User: How does a nanobody grip a patch where tryptophan, methionine and valine lie among acidic side chains and exposed backbone? The target is an HNH endonuclease signature motif containing protein from Actinomycetes.

Target sequence: MTASDRFWSKVAGDSVEQCWLWQAATNNFGYGRFSVPGRASGYVMAHRWAYEQMRADIPVQLVLDHLCQNPTCVNPWHLEPVSRRVNALRGRLWESEKTHCAQGHPYDNTNTRRTKRGHRACRTCTTEGVRRWRARQALLAP

Starting nanobody: QVQLQESGGGLVQAGGSLRLSCAASGSLSSPYVAGWYRQAPGKQREFVAISFDSFTKYAGSVKGRFTISRDNAKNTVYLQMNSLEPEDTAVYYCNVHHGNAEYWGQGTQVTVSA

Structure prediction before any mutation:
Amino acid sequence: MTASDRFWSKVAGDSVEQCWLWQAATNNFGYGRFSVPGRASGYVMAHRWAYEQMRADIPVQLVLDHLCQNPTCVNPWHLEPVSRRVNALRGRLWESEKTHCAQGHPYDNTNTRRTKRGHRACRTCTTEGVRRWRARQALLAP
Amino acid sequence: QVQLQESGGGLVQAGGSLRLSCAASGSLSSPYVAGWYRQAPGKQREFVAISFDSFTKYAGSVKGRFTISRDNAKNTVYLQMNSLEPEDTAVYYCNVHHGNAEYWGQGTQVTVSA
């Protein structure tokens, strides 16, 4: 069984234009990890491995930006080699264009709080988080 | 160095079939990605199909109707196009990624009349 056969067996996706989703182990940021047999160092990032197999070597100073915003995607045509600065700027722009938080609550005048760093925070999610934390503390009390 | 030449395009009525060929003039003895793309007038070039090692993937609009294949002994990539629709009208391009290089053919016109 080749490394390529093993790699693609861990990838889901039906069409050439959609995300090709890594189905095995990921790191804390959701990026896929591909075990490379015979290496004491262990793993490579799955999206980097796929890009280098199917498109080109990645210059050492560059990182891959997920144009689809899905860190488990390994479709090389959803990836662009960019500087770390460009990658960070694109992440902030993507966040600023959202109209709703991750839980679907709107970023309107009544539900939006700004952190000290200027990022938006959802008041509903904050309130629910505090309520859940308080409820958990009540359950843990003898 | 690899040069790619597409052939097999033409005019066909809806429901018909065509087989496109992409002959490579250089050596492709190592793993490579073969693909077909298309571009209709006034539109962006879009994916049609790719083949790499043992797997293939297709655009949703052509899945079940088109089949990519290759004959490595002849250095040739094929696209079998069945059940053609007027919306398939485009210039079709062969593409190969081999090593750190990307190669494109000059394209072949496919026209599907209603």

Expert: It has to cover the greasy surface while giving nearby polar groups partners or access to water. Initially, binder Val33, Phe47, Ile50, Phe52 and Phe55 cover target Trp8, Val16, Trp20, Met54 and Trp77, with hydrogen bonds around them. Numbering runs sequentially along each chain, without an antibody scheme. All structures and binding changes here are computed, not measured.

User: How would binding shift if the binder took on N100D?

Expert: It is predicted to weaken. Binder Asn100, in CDR3, hydrogen-bonds to both the backbone and side chain of target Asp57. The mutant cannot be placed reliably, but aspartate gives up the amide donor and would set one negative charge beside another. The starting design remains the parent sequence, the best so far.

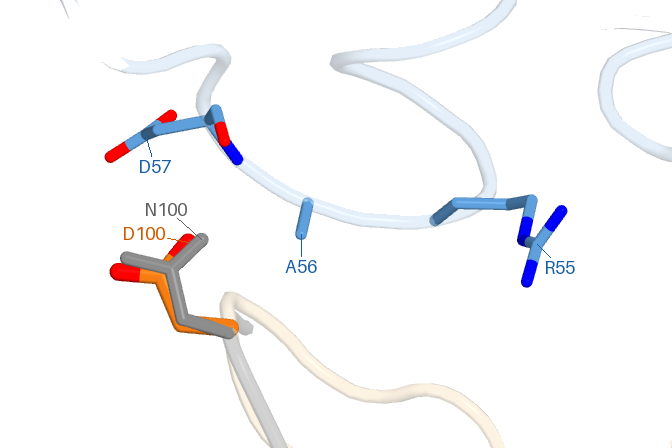
N100D is overlaid on the parent pose near target Arg55, Ala56 and Asp57, with the old side chain gray, the new one orange and target residues blue. Only one of the repeated predictions is pictured each time, with dashes for its possible hydrogen bonds; the text follows the consensus of the predictions, so the two can differ.

User: In what direction, if any, would F55D move binding?

Expert: Sharply downward, in the prediction. Binder Phe55, in CDR2, rests against target Trp8, Trp20 and Met54. No dependable complex emerges with aspartate, plausibly because burying a charge among those nonpolar side chains is costly.

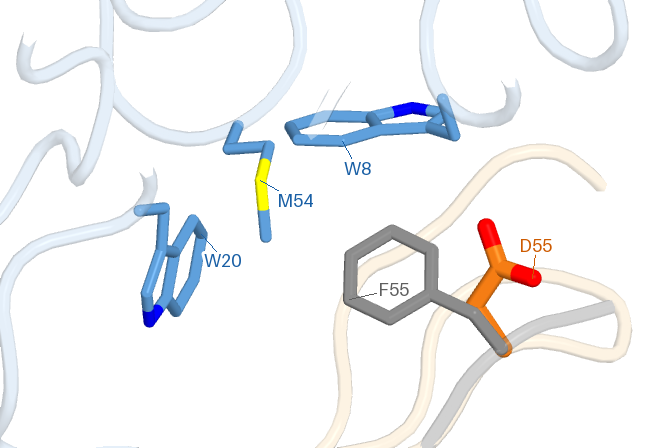
F55D is overlaid on the parent pose beside target Trp8, Trp20 and Met54.

User: For the I50W mutant, which way does binding go?

Expert: Predicted binding deteriorates greatly. Binder Ile50, in CDR2, nestles against target Val16 and Trp20. The mutant's placement is uncertain, but tryptophan is also hydrophobic, so its bulk is the likely problem.

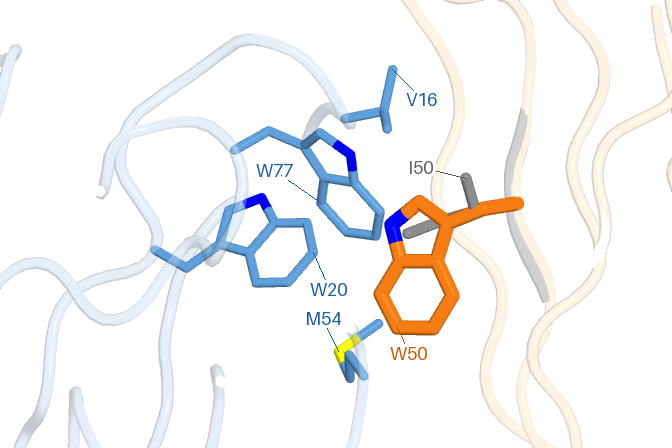
I50W is overlaid on the parent pose among target Val16, Trp20, Met54 and Trp77.

User: How would binding shift with K57Y and A59M together?

Expert: It is expected to weaken greatly. In CDR2, binder Lys57 hydrogen-bonds to the backbone of target Gly13 and lies along Ser15, Val16 and Trp20, while binder Ala59 only grazes target Val16 and Glu17. Losing the lysine's bond may matter, but the mutant has no trustworthy pose, and neither mutation can be blamed alone.

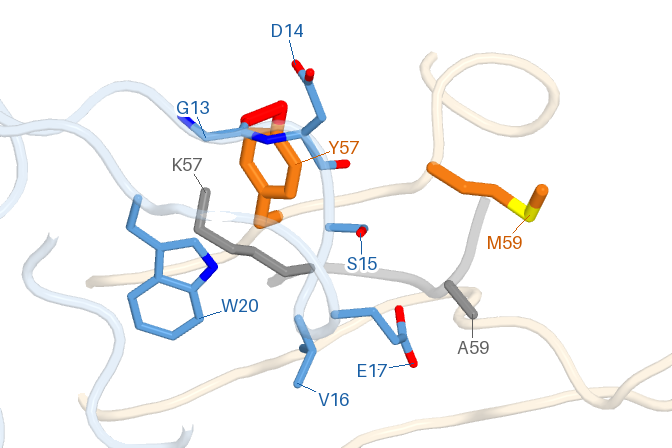
K57Y and A59M appear with target Gly13 through Glu17 and Trp20.

User: In what direction, if any, would I50K with Y58M move binding?

Expert: Far downward, by prediction. Binder Ile50 meets nonpolar target side chains, whereas binder Tyr58 forms a backbone-to-backbone hydrogen bond with target Val16, which methionine could in principle keep. That casts suspicion on the lysine, though a paired change with no reliable structure cannot settle it.

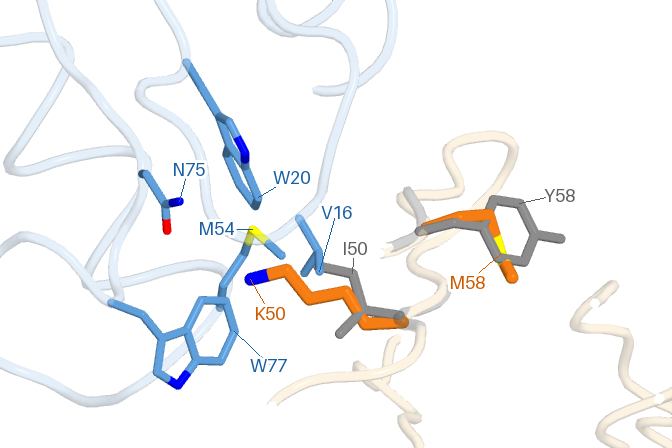
I50K and Y58M are overlaid on the parent pose near target Val16, Trp20, Met54 and Trp77.

User: For the A59H mutant, what is the direction of any change?

Expert: Upward: predicted binding improves. Where alanine hardly reached the target, binder His59 rests against target Glu17. The added contact may explain the gain, although binder Ile50 loses touch with target Trp20, and binder Phe52 with target Trp8. A59H joins the parent sequence.

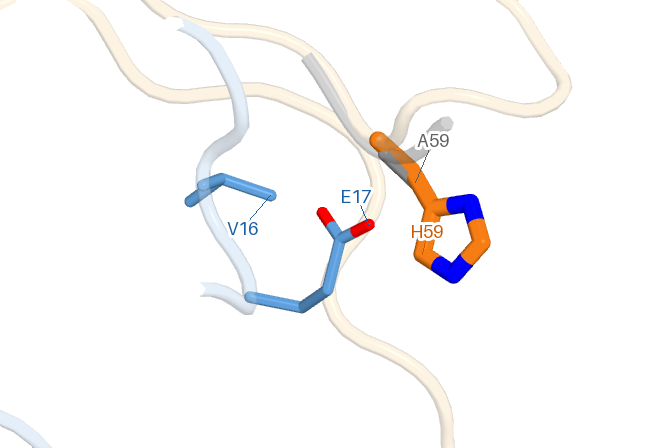
A59H appears beside target Val16 and Glu17.

User: How would binding shift if the binder took on V33T and D53E?

Expert: It is predicted to strengthen. In CDR1, binder Thr33 keeps valine's contact with target Met54, adds a hydrogen bond to its backbone and touches target Trp77. In CDR2, binder Asp53 only skims target Ser4 in the current parent, while the longer Glu53 hydrogen-bonds to it. Either mutation could be responsible, and both are carried forward.

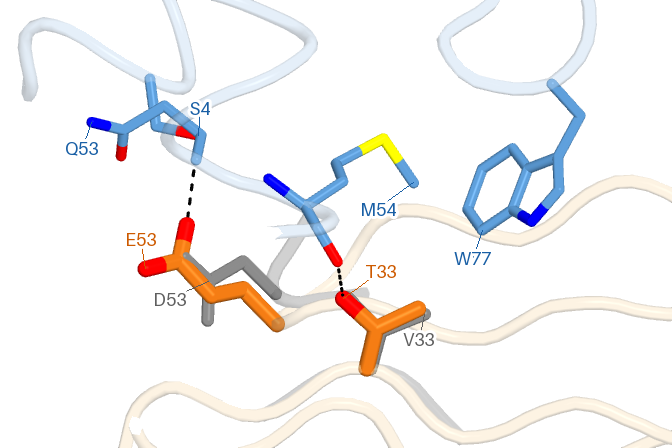
V33T and D53E appear with target Ser4, Gln53, Met54 and Trp77.

User: In what direction, if any, would N100H move binding?

Expert: Downward, as modelled. Binder His100 still touches and hydrogen-bonds to target Asp57, but loses asparagine's bond to that residue's backbone and its contact with target Ala56. The ring seems a poorer fit than the compact amide.

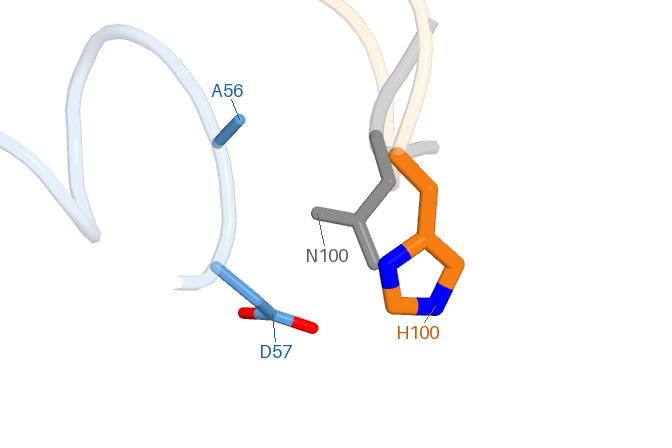
N100H appears beside target Ala56 and Asp57.

User: For the N100L mutant, which way does binding go?

Expert: Predicted binding deteriorates. Binder Leu100 leans on target Asp57 but loses both hydrogen bonds and the contact with target Ala56. Leucine is roughly asparagine's shape, which suggests that the polar atoms matter here.

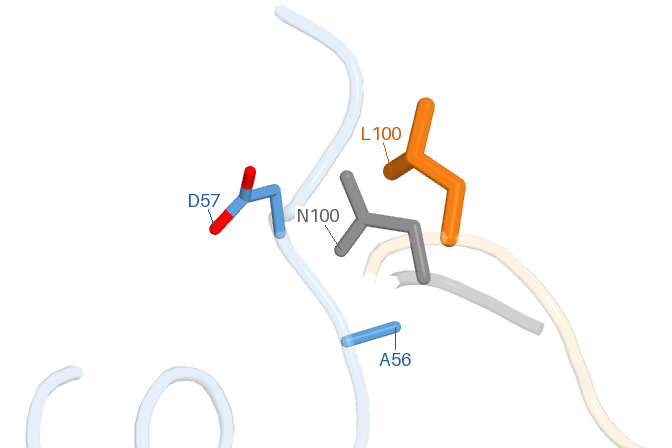
N100L appears beside target Ala56 and Asp57.

User: How would binding shift with the reversion H59A?

Expert: It is predicted to stay about the same. Binder Ala59 merely brushes target Ser15, Val16 and Glu17, giving up histidine's firmer contact with Glu17, and a hydrogen bond from binder Tyr37 to target Trp77 disappears. The contacts do not explain why histidine helped earlier yet seems dispensable now. The parent sequence keeps His59.

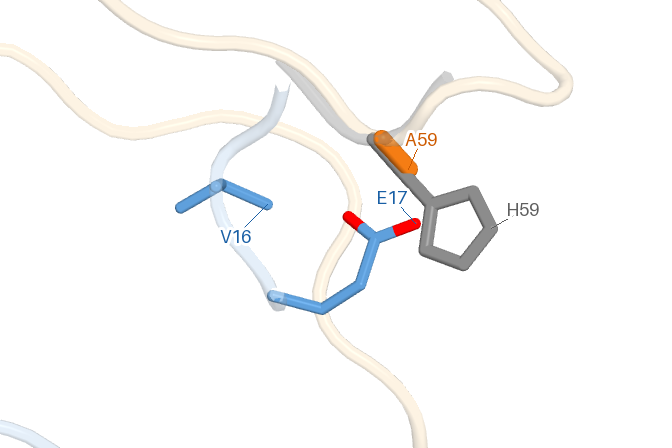
H59A appears beside target Val16 and Glu17.

User: In what direction, if any, would T33F with Y58Q move binding?

Expert: Steeply downward, in the prediction. Binder Phe33 still touches target Met54 and Trp77 but lacks threonine's hydrogen bond, while binder Gln58 keeps the backbone bond to target Val16. Elsewhere, binder Ile50 trades target Met54 and Trp77 for Trp20, and binder Tyr37 loses its bond to Trp77. Binder His59 and His97 gain contacts with target Val16 and Arg55, respectively. The large ring may be displacing the interface, but the two mutations are not separated.

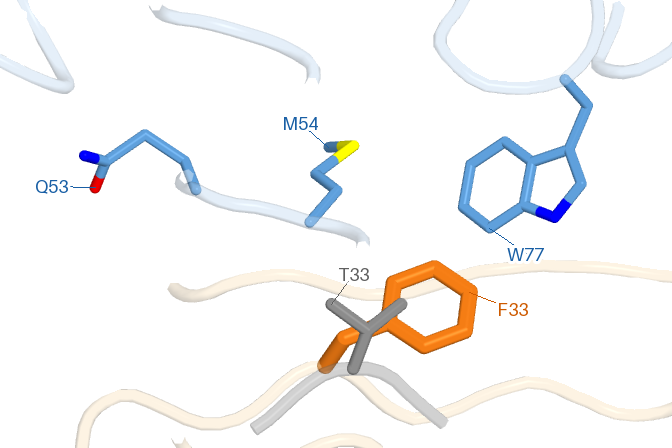
T33F appears with target Gln53, Met54 and Trp77.

User: For the mutant with F52L and N100Y, what is the direction of any change?

Expert: Downward: computed binding deteriorates. Binder Leu52, in CDR2, retains phenylalanine's contacts with target Gln53 and Met54. Binder Tyr100 touches target Asp57 but loses both hydrogen bonds and the Ala56 contact. That resembles the single mutations at position 100, though F52L may also contribute.

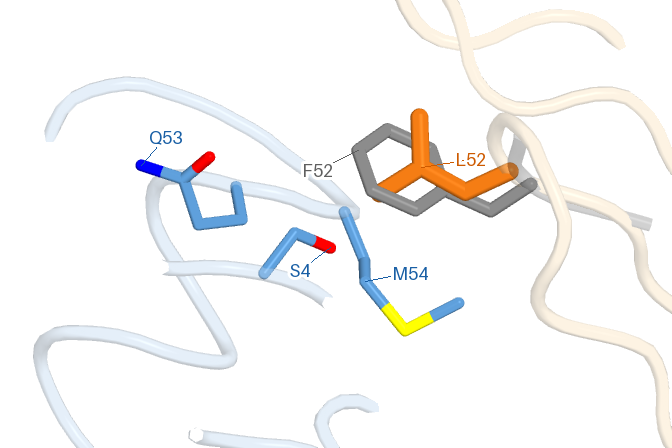
F52L appears with target Ser4, Gln53 and Met54.

User: How would binding shift if the binder took on T33L and F55Y?

Expert: It is expected to weaken severely, and no credible pose emerges. Leucine lacks the hydroxyl of binder Thr33, a residue that bonds to the backbone of target Met54. Tyrosine adds a hydroxyl where binder Phe55 meets target Trp8, Trp20 and Met54. Either change could be costly.

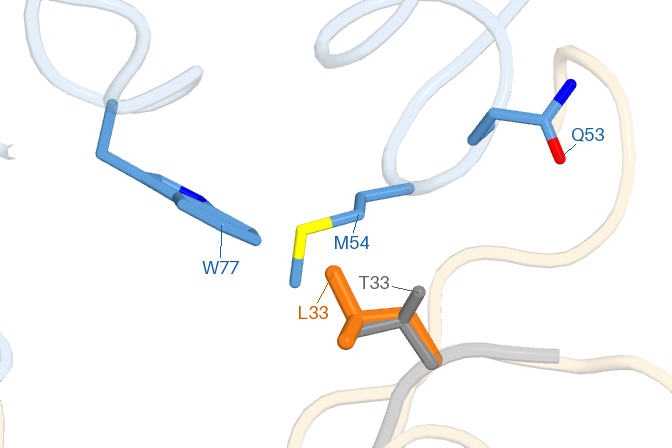
T33L is overlaid on the parent pose near target Gln53, Met54 and Trp77.

User: In what direction, if any, would I50K alone move binding?

Expert: Far downward, as modelled. In this parent, binder Ile50 fits against target Val16, Met54 and Trp77, whereas Lys50 keeps only a glancing contact with Val16. The lysine is enough to do the damage here, probably because a charge is poorly accommodated on this hydrophobic surface.

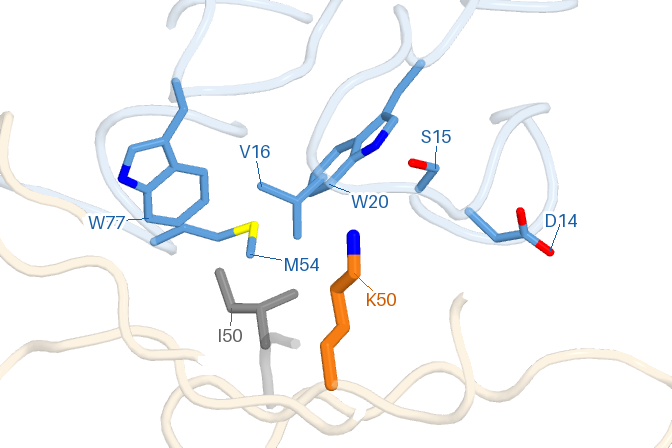
I50K appears with target Asp14, Ser15, Val16, Trp20, Met54 and Trp77.

User: For the F55L mutant, which way does binding go?

Expert: Upward: predicted binding improves. Binder Leu55 holds on to target Trp8 and Met54 but no longer reaches Trp20, and binder Lys57 loses contact with target Ser15. Those losses do not explain a gain, though a smaller nonpolar side chain may sit more comfortably. F55L enters the parent sequence.

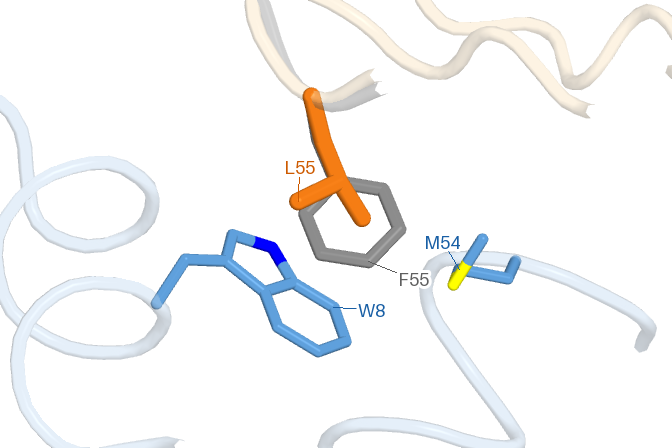
F55L appears beside target Trp8 and Met54, with the old binder overlaid on the new pose.

User: How would binding shift with I50R?

Expert: It is predicted to weaken greatly. Arginine brings length and charge to where binder Ile50 meets target Val16, Met54 and Trp77. The mutant cannot be positioned with confidence, but a mismatch like lysine's is plausible. Ile50 stays.

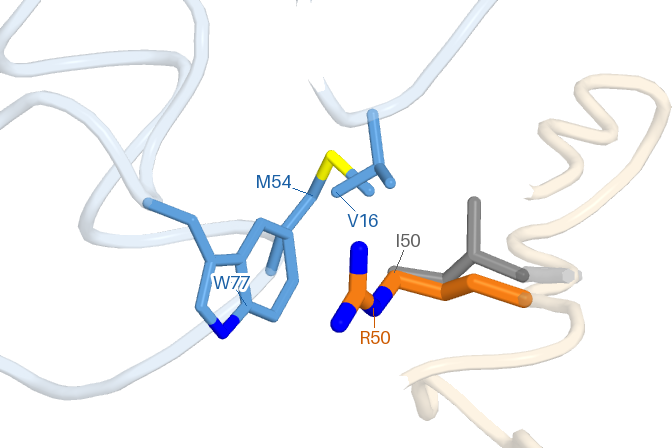
I50R appears with target Val16, Met54 and Trp77.

User: Which design comes out best overall?

Expert: The one carrying V33T, D53E, F55L and A59H. It has a confidently modelled interface and is predicted to bind far better than the starting nanobody.

Final sequence: QVQLQESGGGLVQAGGSLRLSCAASGSLSSPYTAGWYRQAPGKQREFVAISFESLTKYHGSVKGRFTISRDNAKNTVYLQMNSLEPEDTAVYYCNVHHGNAEYWGQGTQVTVSA

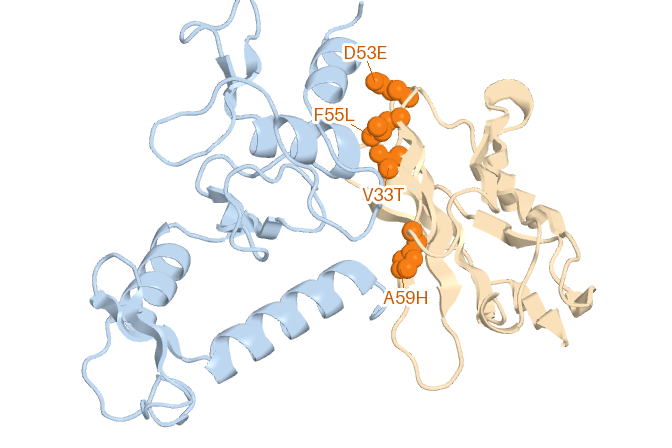
The whole final complex shows the target in pale blue and the binder in pale orange, with the V33T, D53E, F55L and A59H side chains as orange spheres.

User: What does this target want from a binder?

Expert: The predictions favor a nonpolar center of moderate bulk. Binder Ile50 covers target Val16, Met54 and Trp77, and binder Leu55 covers target Trp8 and Met54, flanked by binder Phe47 and Phe52.

Around that center, they favor well-placed hydrogen bonds. Binder Asn100 engages both the backbone and side chain of target Asp57 and outperforms every replacement tried. The small binder Thr33 and longer Glu53, favored as a pair, bond to the target's Met54 backbone and Ser4. Binder Lys57 and Tyr58 hold the target backbone at Gly13 and Val16, and binder Lys63 forms a salt bridge with target Asp14, though none of these is tested alone. Binder position 59 accepts histidine or alanine once Thr33 and Glu53 are present.

The predictions argue against positive charge or a bulky ring at binder position 50, an acid at 55, giving up the amide at 100 and, on the evidence of paired mutations only, large hydrophobic side chains at 33.